Student: The site has a phenylalanine on a loop, amid strands rich in arginine. It belongs to a DUF1795 domain-containing protein from Spirochaetia, possibly just one domain of it.

The target sequence is: MKSFYYSLSSVLAVALALTLVGNCNKAPGTLVEREDHGFRAVFPGPVAERQQSVKTDSGEMNAVHFLHVRFEEQYELSINSLPDSLATKNQSDAVQSTTEHMIRRYRGAVESDRVIRSGGVEGRDITVRTGGGGLIRTKLFQKEGKLYIVTARVRGGEETEARAHRFVNSMELL

The starting binder, a 66-residue minibinder, is: DERQPVYVNYILFLSMIQGSGITDFEEVLKLFLKYYNKKTGKKYEIKDFSDKELEIFRFLKEENLQ

Predicted structure:
Amino acid sequence: MKSFYYSLSSVLAVALALTLVGNCNKAPGTLVEREDHGFRAVFPGPVAERQQSVKTDSGEMNAVHFLHVRFEEQYELSINSLPDSLATKNQSDAVQSTTEHMIRRYRGAVESDRVIRSGGVEGRDITVRTGGGGLIRTKLFQKEGKLYIVTARVRGGEETEARAHRFVNSMELL
Amino acid sequence: DERQPVYVNYILFLSMIQGSGITDFEEVLKLFLKYYNKKTGKKYEIKDFSDKELEIFRFLKEENLQ
């Protein structure tokens, strides 16, 4: 049996940020351009892809994950196909629910939370500063019944934070 | 990089055990490697990972498992 049962809120647990544009030096990256998944993004290194099926109270939910990890840095883009009941009922509920979960989890550590747009799609852009010099930057979008979550979770100084912002800023819906 | 597939599966494994009560780092990693080896045919043991890589597993657990 390859599937576990989860509540929708448990599956949507995530983290994040906002950036100021700085164009000092573009590091080489790994372009991931996936028309079949409706996005492109530039990861700061090699990317692994995995799919996961999860049964929820509202039906089966599928997720696709794209990940790059290095010491104290996690870069992830996930695409979560919403159950049909949620996909047709309210197109923005998953973004709002995920945002509320993050704000509840991190409370006063949330540095910024703003509404954004990508390709005419409204989303959220959230920055969290965690203890110990941590930074979480996340963008959330809902498009065509899918919840897109692009997140960088990093610890380190200014250069590492810039890398996190570059990754999240590189994400485009196609 | 051979390690990225291991890390992505580890994060998904952490999601699978969310709420199980299993949170000890060494126990989680041993369970994961048993799961991953069975799934992939690999034969990883904890000793196959450098101290830096073990700290990566610890960081990922701290960030992704409650």
């Amino acid at each position: 049996m390859k599937s576990f049962y989860y509540s929708l809120s448990s599956v949507l647990a995530v983290a994040l940020a906002l950036t100021l544009v700085g164009n000092c030096n573009k590091a080489p990256g790994t372009l991931v351009e996936r028309e079949d998944h409706g996005f492109r993004a530039v990861f700061p290194g090699p990317v692994a892809e995995r799919q996961q099926s999860v049964k929820t109270d509202s039906g089966e939910m599928n997720a696709v994950h794209f990940l790059h990890v290095r010491f104290e840095e996690q870069y992830e883009l996930s695409i979560n196909s919403l159950p049909d009941s949620l996909a047709t009922k309210n197109q923005s509920d998953a973004v709002q629910s995920t945002t509320e979960h993050m704000i509840r989890r991190y409370r006063g550590a949330v540095e910024s939370d703003r509404v954004i747009r990508s390709g005419g799609v409204e989303g959220r852009d959230i920055t969290v500063r965690t203890g110990g010099g941590g930074l979480i930057r996340t963008k959330l979008f809902q498009k065509e019944g899918k919840l897109y979550i692009v997140t960088a979770r990093v610890r380190g100084g200014e250069e590492t934070e810039a890398r996190a912002h570059r990754f999240v800023n590189s994400m485009e819906l196609l | 990089d051979e390690r990225q597939p291991v890390y992505v599966n580890y994060i998904l494994f952490l999601s699978m055990i969310q709420g199980s009560g299993i949170t000890d780092f060494e126990e989680v990693l041993k369970l994961f490697l048993k799961y991953y080896n069975k799934k992939t045919g690999k034969k990883y043991e904890i000793k196959d990972f450098s101290d830096k890589e073990l700290e990566i597993f610890r960081f990922l657990k701290e960030e992704n498992l409650q």

How does it meet that phenylalanine?

Tutor: Binder helix 3 rests on it, target F71, and reaches toward target R153 and R155, while helix 1 lies across the strands bearing R50 and L67. Every structure and outcome here is computed, with nothing measured in a lab. Each step is compared with the parent sequence, the best design up to then.

Student: Binder V8, in helix 1, sits against target A48, R50 and L67. Does V8L reduce predicted binding?

Tutor: Yes, greatly, and the binder has no reliable placement. The space probably fits valine too closely to take a longer branch.

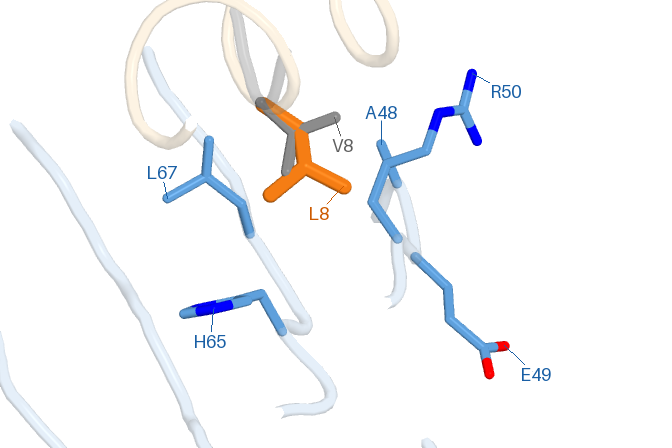
V8L overlaid on the parent pose near A48, R50 and L67, with the old side chain gray, the new one orange and target residues blue. Here and below, any dashes link polar atoms that lie close in one sampled model; the text follows the consensus of the predictions, so the two can differ.

Student: Binder I11 touches target L67 and Q74, and I56 touches R70 and F71. Does I11L+I56F sacrifice modelled strength?

Tutor: Yes, plainly, leaving the pose uncertain. Both positions stay hydrophobic, so shape may matter, but neither mutation can be singled out.

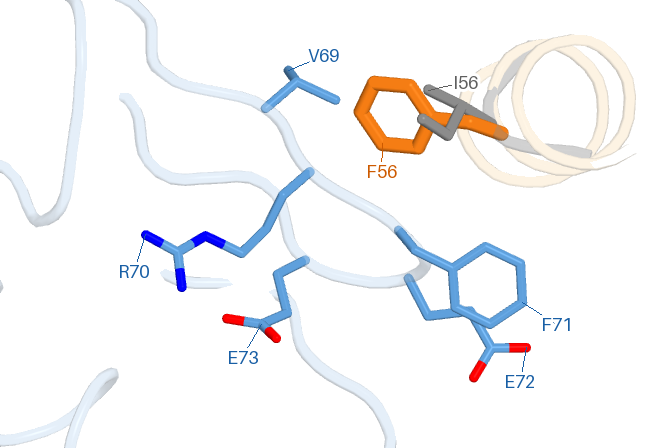
I56F overlaid on the parent pose, beside target R70 and F71.

Student: Binder N64, in helix 3, hydrogen-bonds to target Q74. Does N64Q undermine what the parent sequence does well?

Tutor: Yes, the prediction falls sharply, with no dependable pose. The amide survives, but an extra methylene may carry it past its partner.

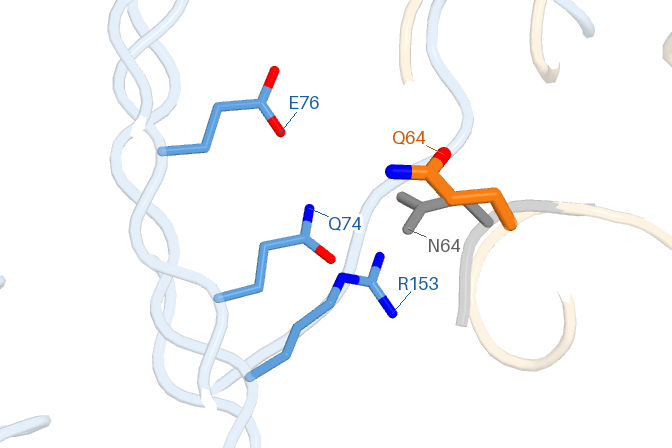
N64Q overlaid on the parent pose, near target Q74, E76 and R153.

Student: Binder Y7 lies against target V69. Is Y7M expected to reduce binding?

Tutor: Yes, by a lot, and no convincing complex emerges. Flexible methionine probably covers that valine less well than a flat ring.

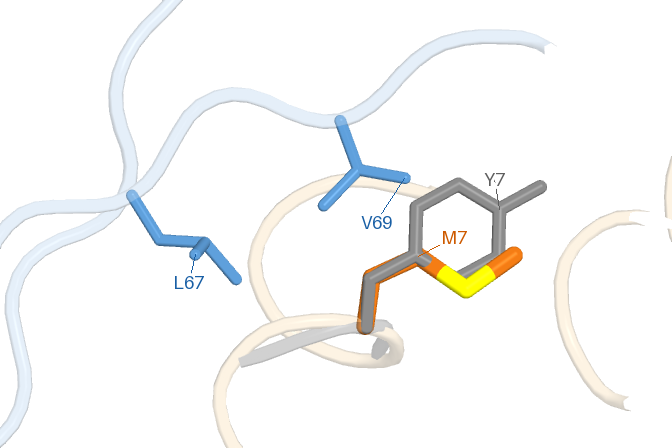
Y7M overlaid on the parent pose, near target L67 and V69.

Student: Binder N9 rests on target R50, and N64 has its bond to Q74. Does N9T+N64Y sacrifice predicted strength?

Tutor: Yes, heavily, and the placement is unreliable. Tyrosine may be too bulky there, though threonine, a poor helix former, could contribute.

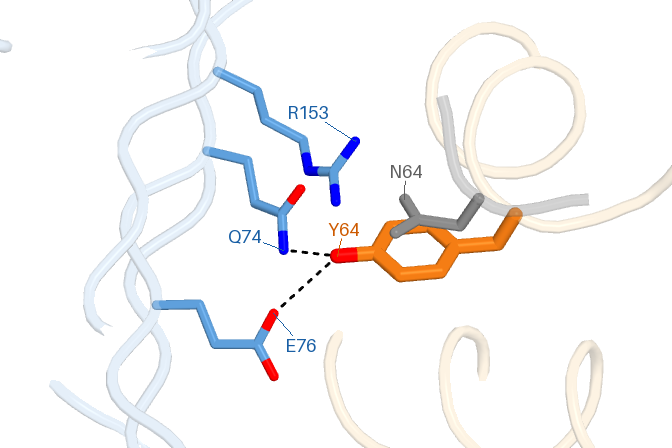
N64Y from N9T+N64Y, with target Q74, E76 and R153.

Student: Binder S15 grazes target Q52, and E62 forms a salt bridge with R155. Does S15Q+E62Q undermine the parent sequence?

Tutor: No, it keeps pace in the prediction, though the parent sequence stays. Q15 brushes target Q52 and H65, and Q62 hydrogen-bonds to R155. A neutral partner may suffice there, perhaps because binder E63 still supplies a charge.

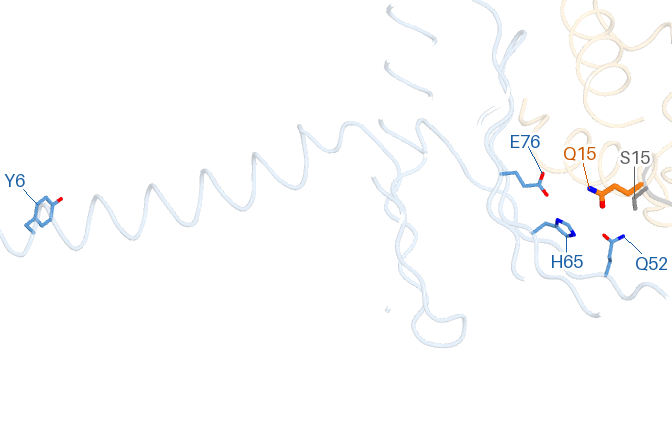
S15Q, with target Q52, H65 and E76.

Student: Binder M16 has no lasting target contact, while N64 meets target Q74. Does M16R+N64Y reduce computed binding?

Tutor: Yes, severely, without a trustworthy pose. N64Y is never tested alone, but every variant replacing N64 suffers, which suggests that its short amide matters.

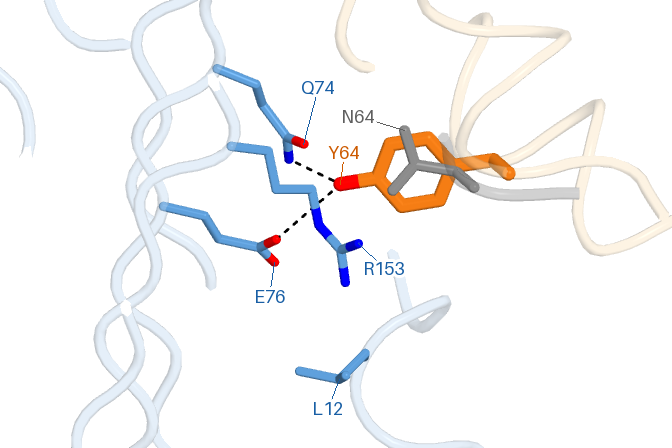
N64Y from M16R+N64Y, with target Q74, E76 and R153.

Student: Binder K52, in helix 3, leans on target F71. Does K52Q sacrifice expected strength?

Tutor: Yes, much of it, and the binder's position becomes doubtful. Lysine can lay its long carbon chain and positive tip against an aromatic ring, which glutamine probably cannot match.

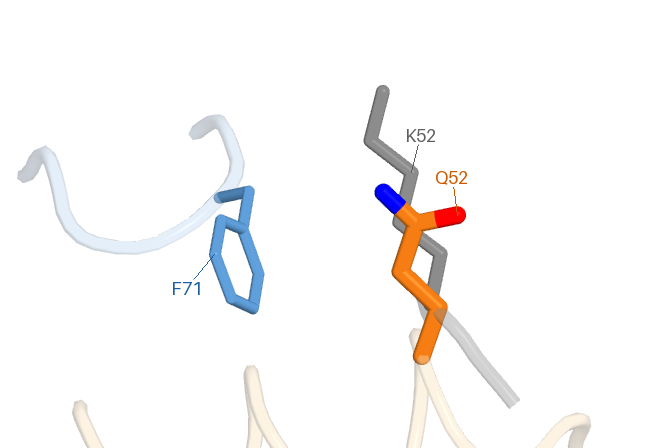
K52Q, with target F71.

Student: Binder I56 nestles against target R70 and F71. Does I56E undermine that fit?

Tutor: Yes, the predicted loss is large, with no settled pose. Despite the nearby arginine, this spot seems to need a hydrophobic surface, and target E72 and E73 may repel an acid.

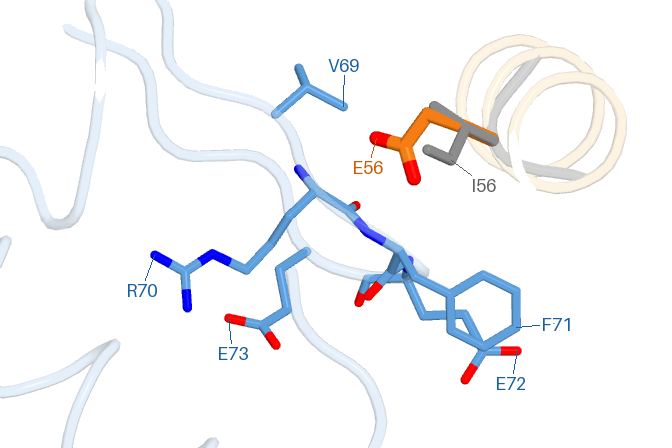
I56E overlaid on the parent pose, near target R70, F71, E72 and E73.

Student: Binder L12, in helix 1, contacts target R50, Q52 and H65. Does L12A reduce modelled binding?

Tutor: Yes, clearly, and the arrangement is uncertain. Alanine is probably too small to fill the space among those side chains.

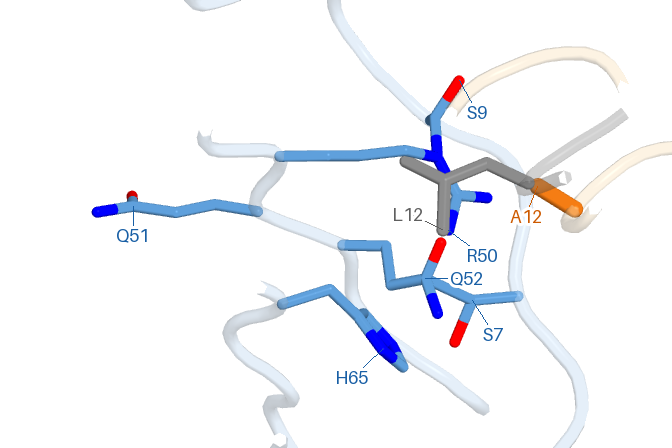
L12A, with target R50, Q52 and H65.

Student: Binder F59, in helix 3, lies on target E72, E73 and R155. Does F59L sacrifice predicted strength?

Tutor: Yes, a great deal, and no reliable pose remains. Leucine is hydrophobic too, but may lack the broad face needed against arginine and the glutamates' carbon stems.

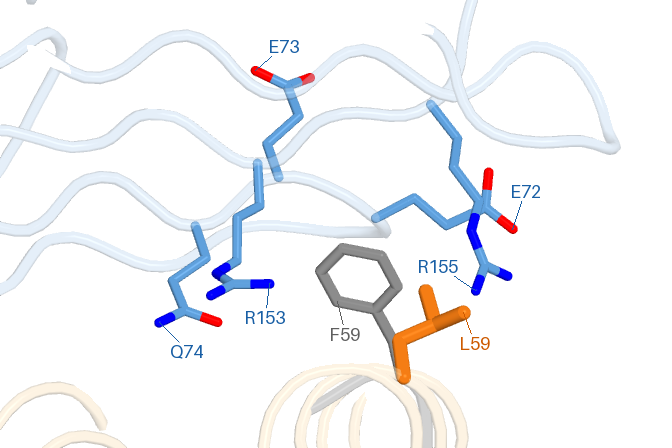
F59L overlaid on the parent pose, near target E72, E73 and R155.

Student: Binder P5 just reaches target A48 and R50, and Q66, at the tail, rests on R105. Does P5D+Q66N undermine the parent sequence?

Tutor: No, it builds on it, with a large predicted gain, and becomes the new parent sequence. D5 forms a salt bridge with target R50, while N66 only skims R105. Binder L12 gains a backbone hydrogen bond with target Q52, and I11 loses touch with L67. The new charge pair is the likeliest cause, although the two mutations are not separated.

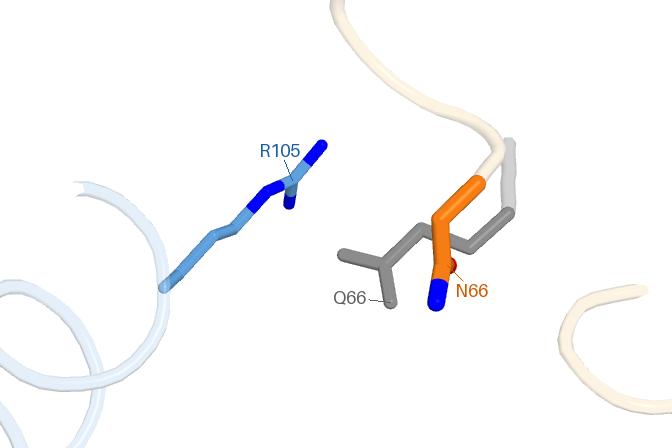
Q66N from P5D+Q66N, with target R105.

Student: Binder L60 fits against target V69 and Q74. Is L60K predicted to reduce binding?

Tutor: Yes, drastically, with no credible placement. It probably pushes a charge into a sheltered hydrophobic contact.

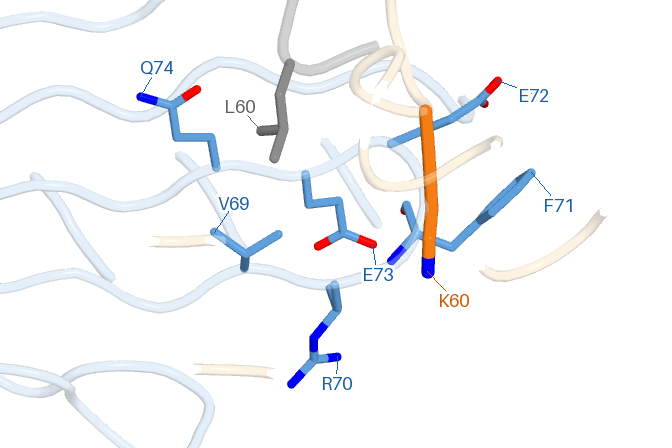
L60K overlaid on the parent pose, near target V69 and Q74.

Student: Binder Q4 touches target V69 and hydrogen-bonds to its backbone. Does Q4D sacrifice computed strength?

Tutor: Yes, steeply, and the pose is in doubt. Aspartate is shorter and cannot donate a hydrogen bond, so it probably fails to pair with that strand.

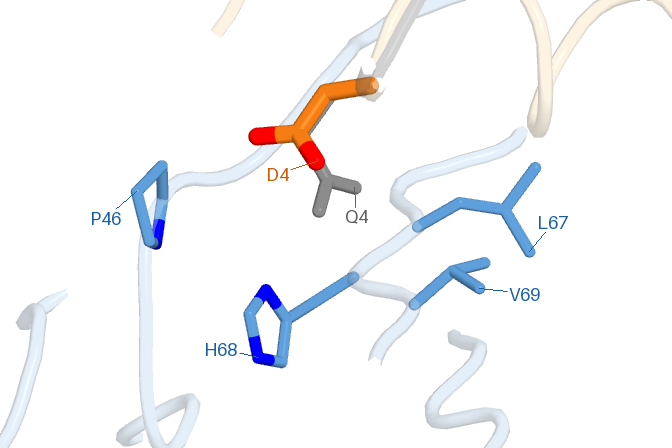
Q4D overlaid on the parent pose, near target P46, H68 and V69.

Student: Back at binder F59, against target E72, E73 and R155, does F59N undermine the parent sequence?

Tutor: Yes, it is predicted to be far weaker, with no firm placement. The neighbours are charged, yet a small polar group apparently cannot replace the ring's surface.

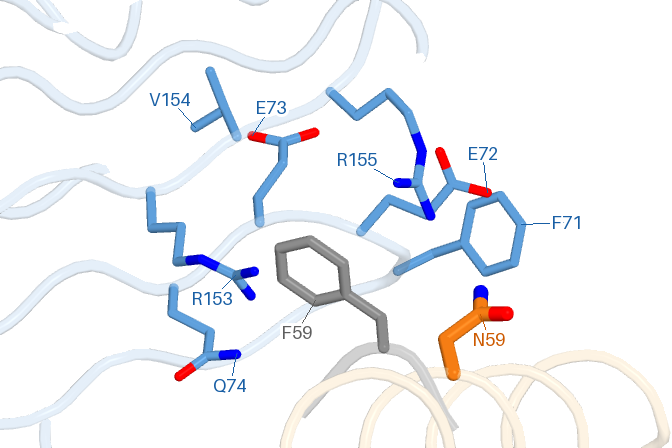
F59N, with target E72, E73 and R155.

Student: Binder L12 now contacts target R50, Q52 and H65, with that backbone bond to Q52. Does L12Y reduce expected binding?

Tutor: Yes, greatly. Tyrosine reaches R50 and Q52 but not H65, and the binder shifts. Binder N9 gains a hydrogen bond to R50 and I11 regains L67, but the D5 salt bridge goes, as does the packing of Q4 on V69 and I11 on Q74. Binder K39 also ends up near the like charge of R50. Taken with alanine, this suggests that the space suits a medium-sized side chain.

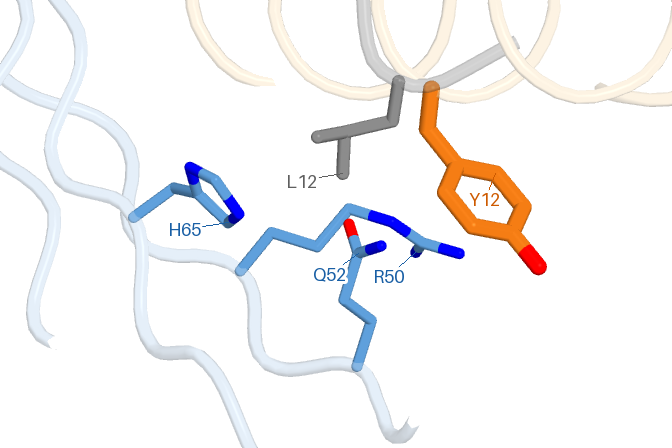
L12Y, with target R50, Q52 and H65.

Student: F59Y adds a hydroxyl to the binder ring lying on target E72, E73 and R155. Does it sacrifice modelled strength?

Tutor: Yes, substantially, and the pose is unreliable. A ring alone is not enough, perhaps because the hydroxyl has no room. None of the three replacements matches phenylalanine.

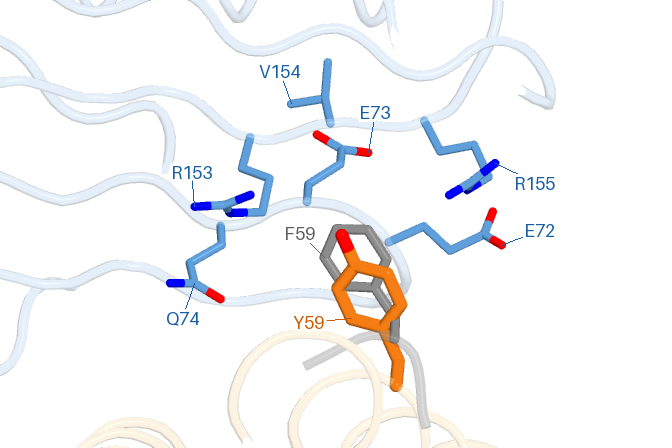
F59Y, with target E72, E73 and R155.

Student: In the current parent sequence, binder S15 hydrogen-bonds to target Q52. Does S15R undermine the design?

Tutor: No, it builds on it, with a clear predicted gain, and is carried forward. R15 forms a salt bridge with target E76, although the L12 backbone bond to Q52 disappears. Arginine seems to offer reach and charge that serine and the earlier glutamine lack.

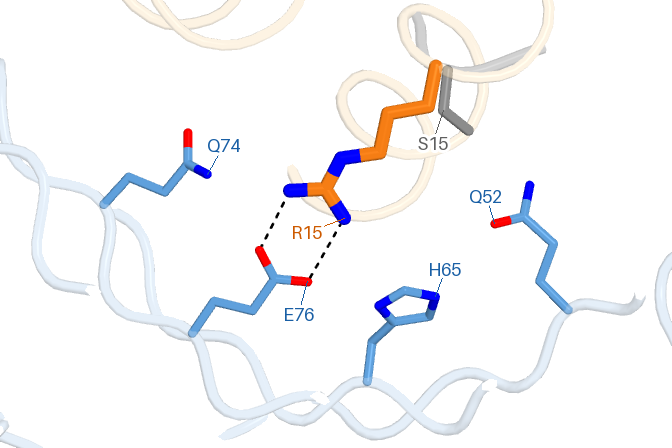
S15R, with target Q52, H65 and E76.

Student: Binder N9 now touches target R50 only lightly. Does N9D reduce predicted binding?

Tutor: No, it plainly increases it, and the mutation is kept. D9 forms a salt bridge with R50, joining D5 from one helical turn away. The likely benefit is a complementary charge with almost no change in shape.

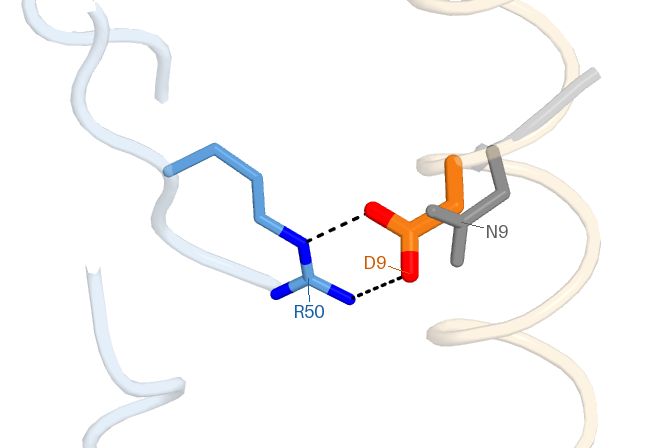
N9D, with target R50.

Student: Which design comes out best overall?

Tutor: The one carrying P5D+N9D+S15R+Q66N. It is predicted to bind far better than the start, with a confidently modelled interface in which N66 now hydrogen-bonds to target R105.

Its sequence is: DERQDVYVDYILFLRMIQGSGITDFEEVLKLFLKYYNKKTGKKYEIKDFSDKELEIFRFLKEENLN

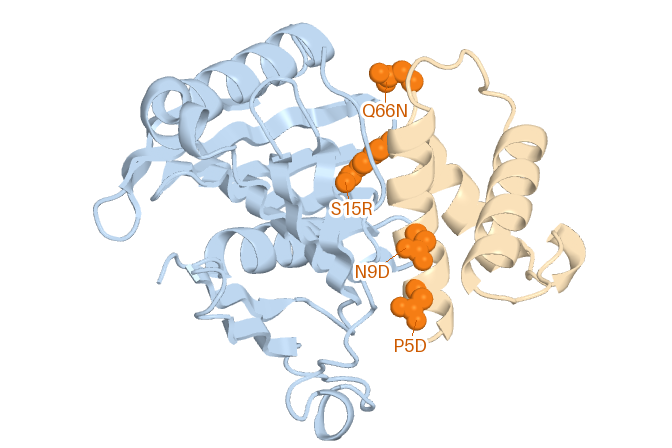
The final complex, with the target pale blue, the binder pale orange and side chains that differ from the start as orange spheres.

Student: So what does this target want from a binder?

Tutor: The predictions favor a closely fitted core with complementary charges around it. On binder helix 1, that means Q4 bonding to the backbone of target V69, aromatic Y7 over that valine, compact V8 by A48 and L67, and medium-sized L12 between R50 and H65. On helix 3, it means long K52 and hydrophobic I56 at target F71, F59 against E72, E73 and R155, hydrophobic L60 at V69, and the short amide of N64 at Q74.

Around that core, they favor acids at binder positions 5 and 9 facing target R50, and arginine at 15 reaching E76. Binder E62 and E63 pair with the R153 and R155 patch, though position 62 appears to tolerate glutamine. Avoid charges at 56 or 60, an acid at 4, and resizing the fitted side chains, since even V8L, N64Q and F59Y carry large predicted costs. The best openings seem to be lightly engaged positions within reach of a charged target residue.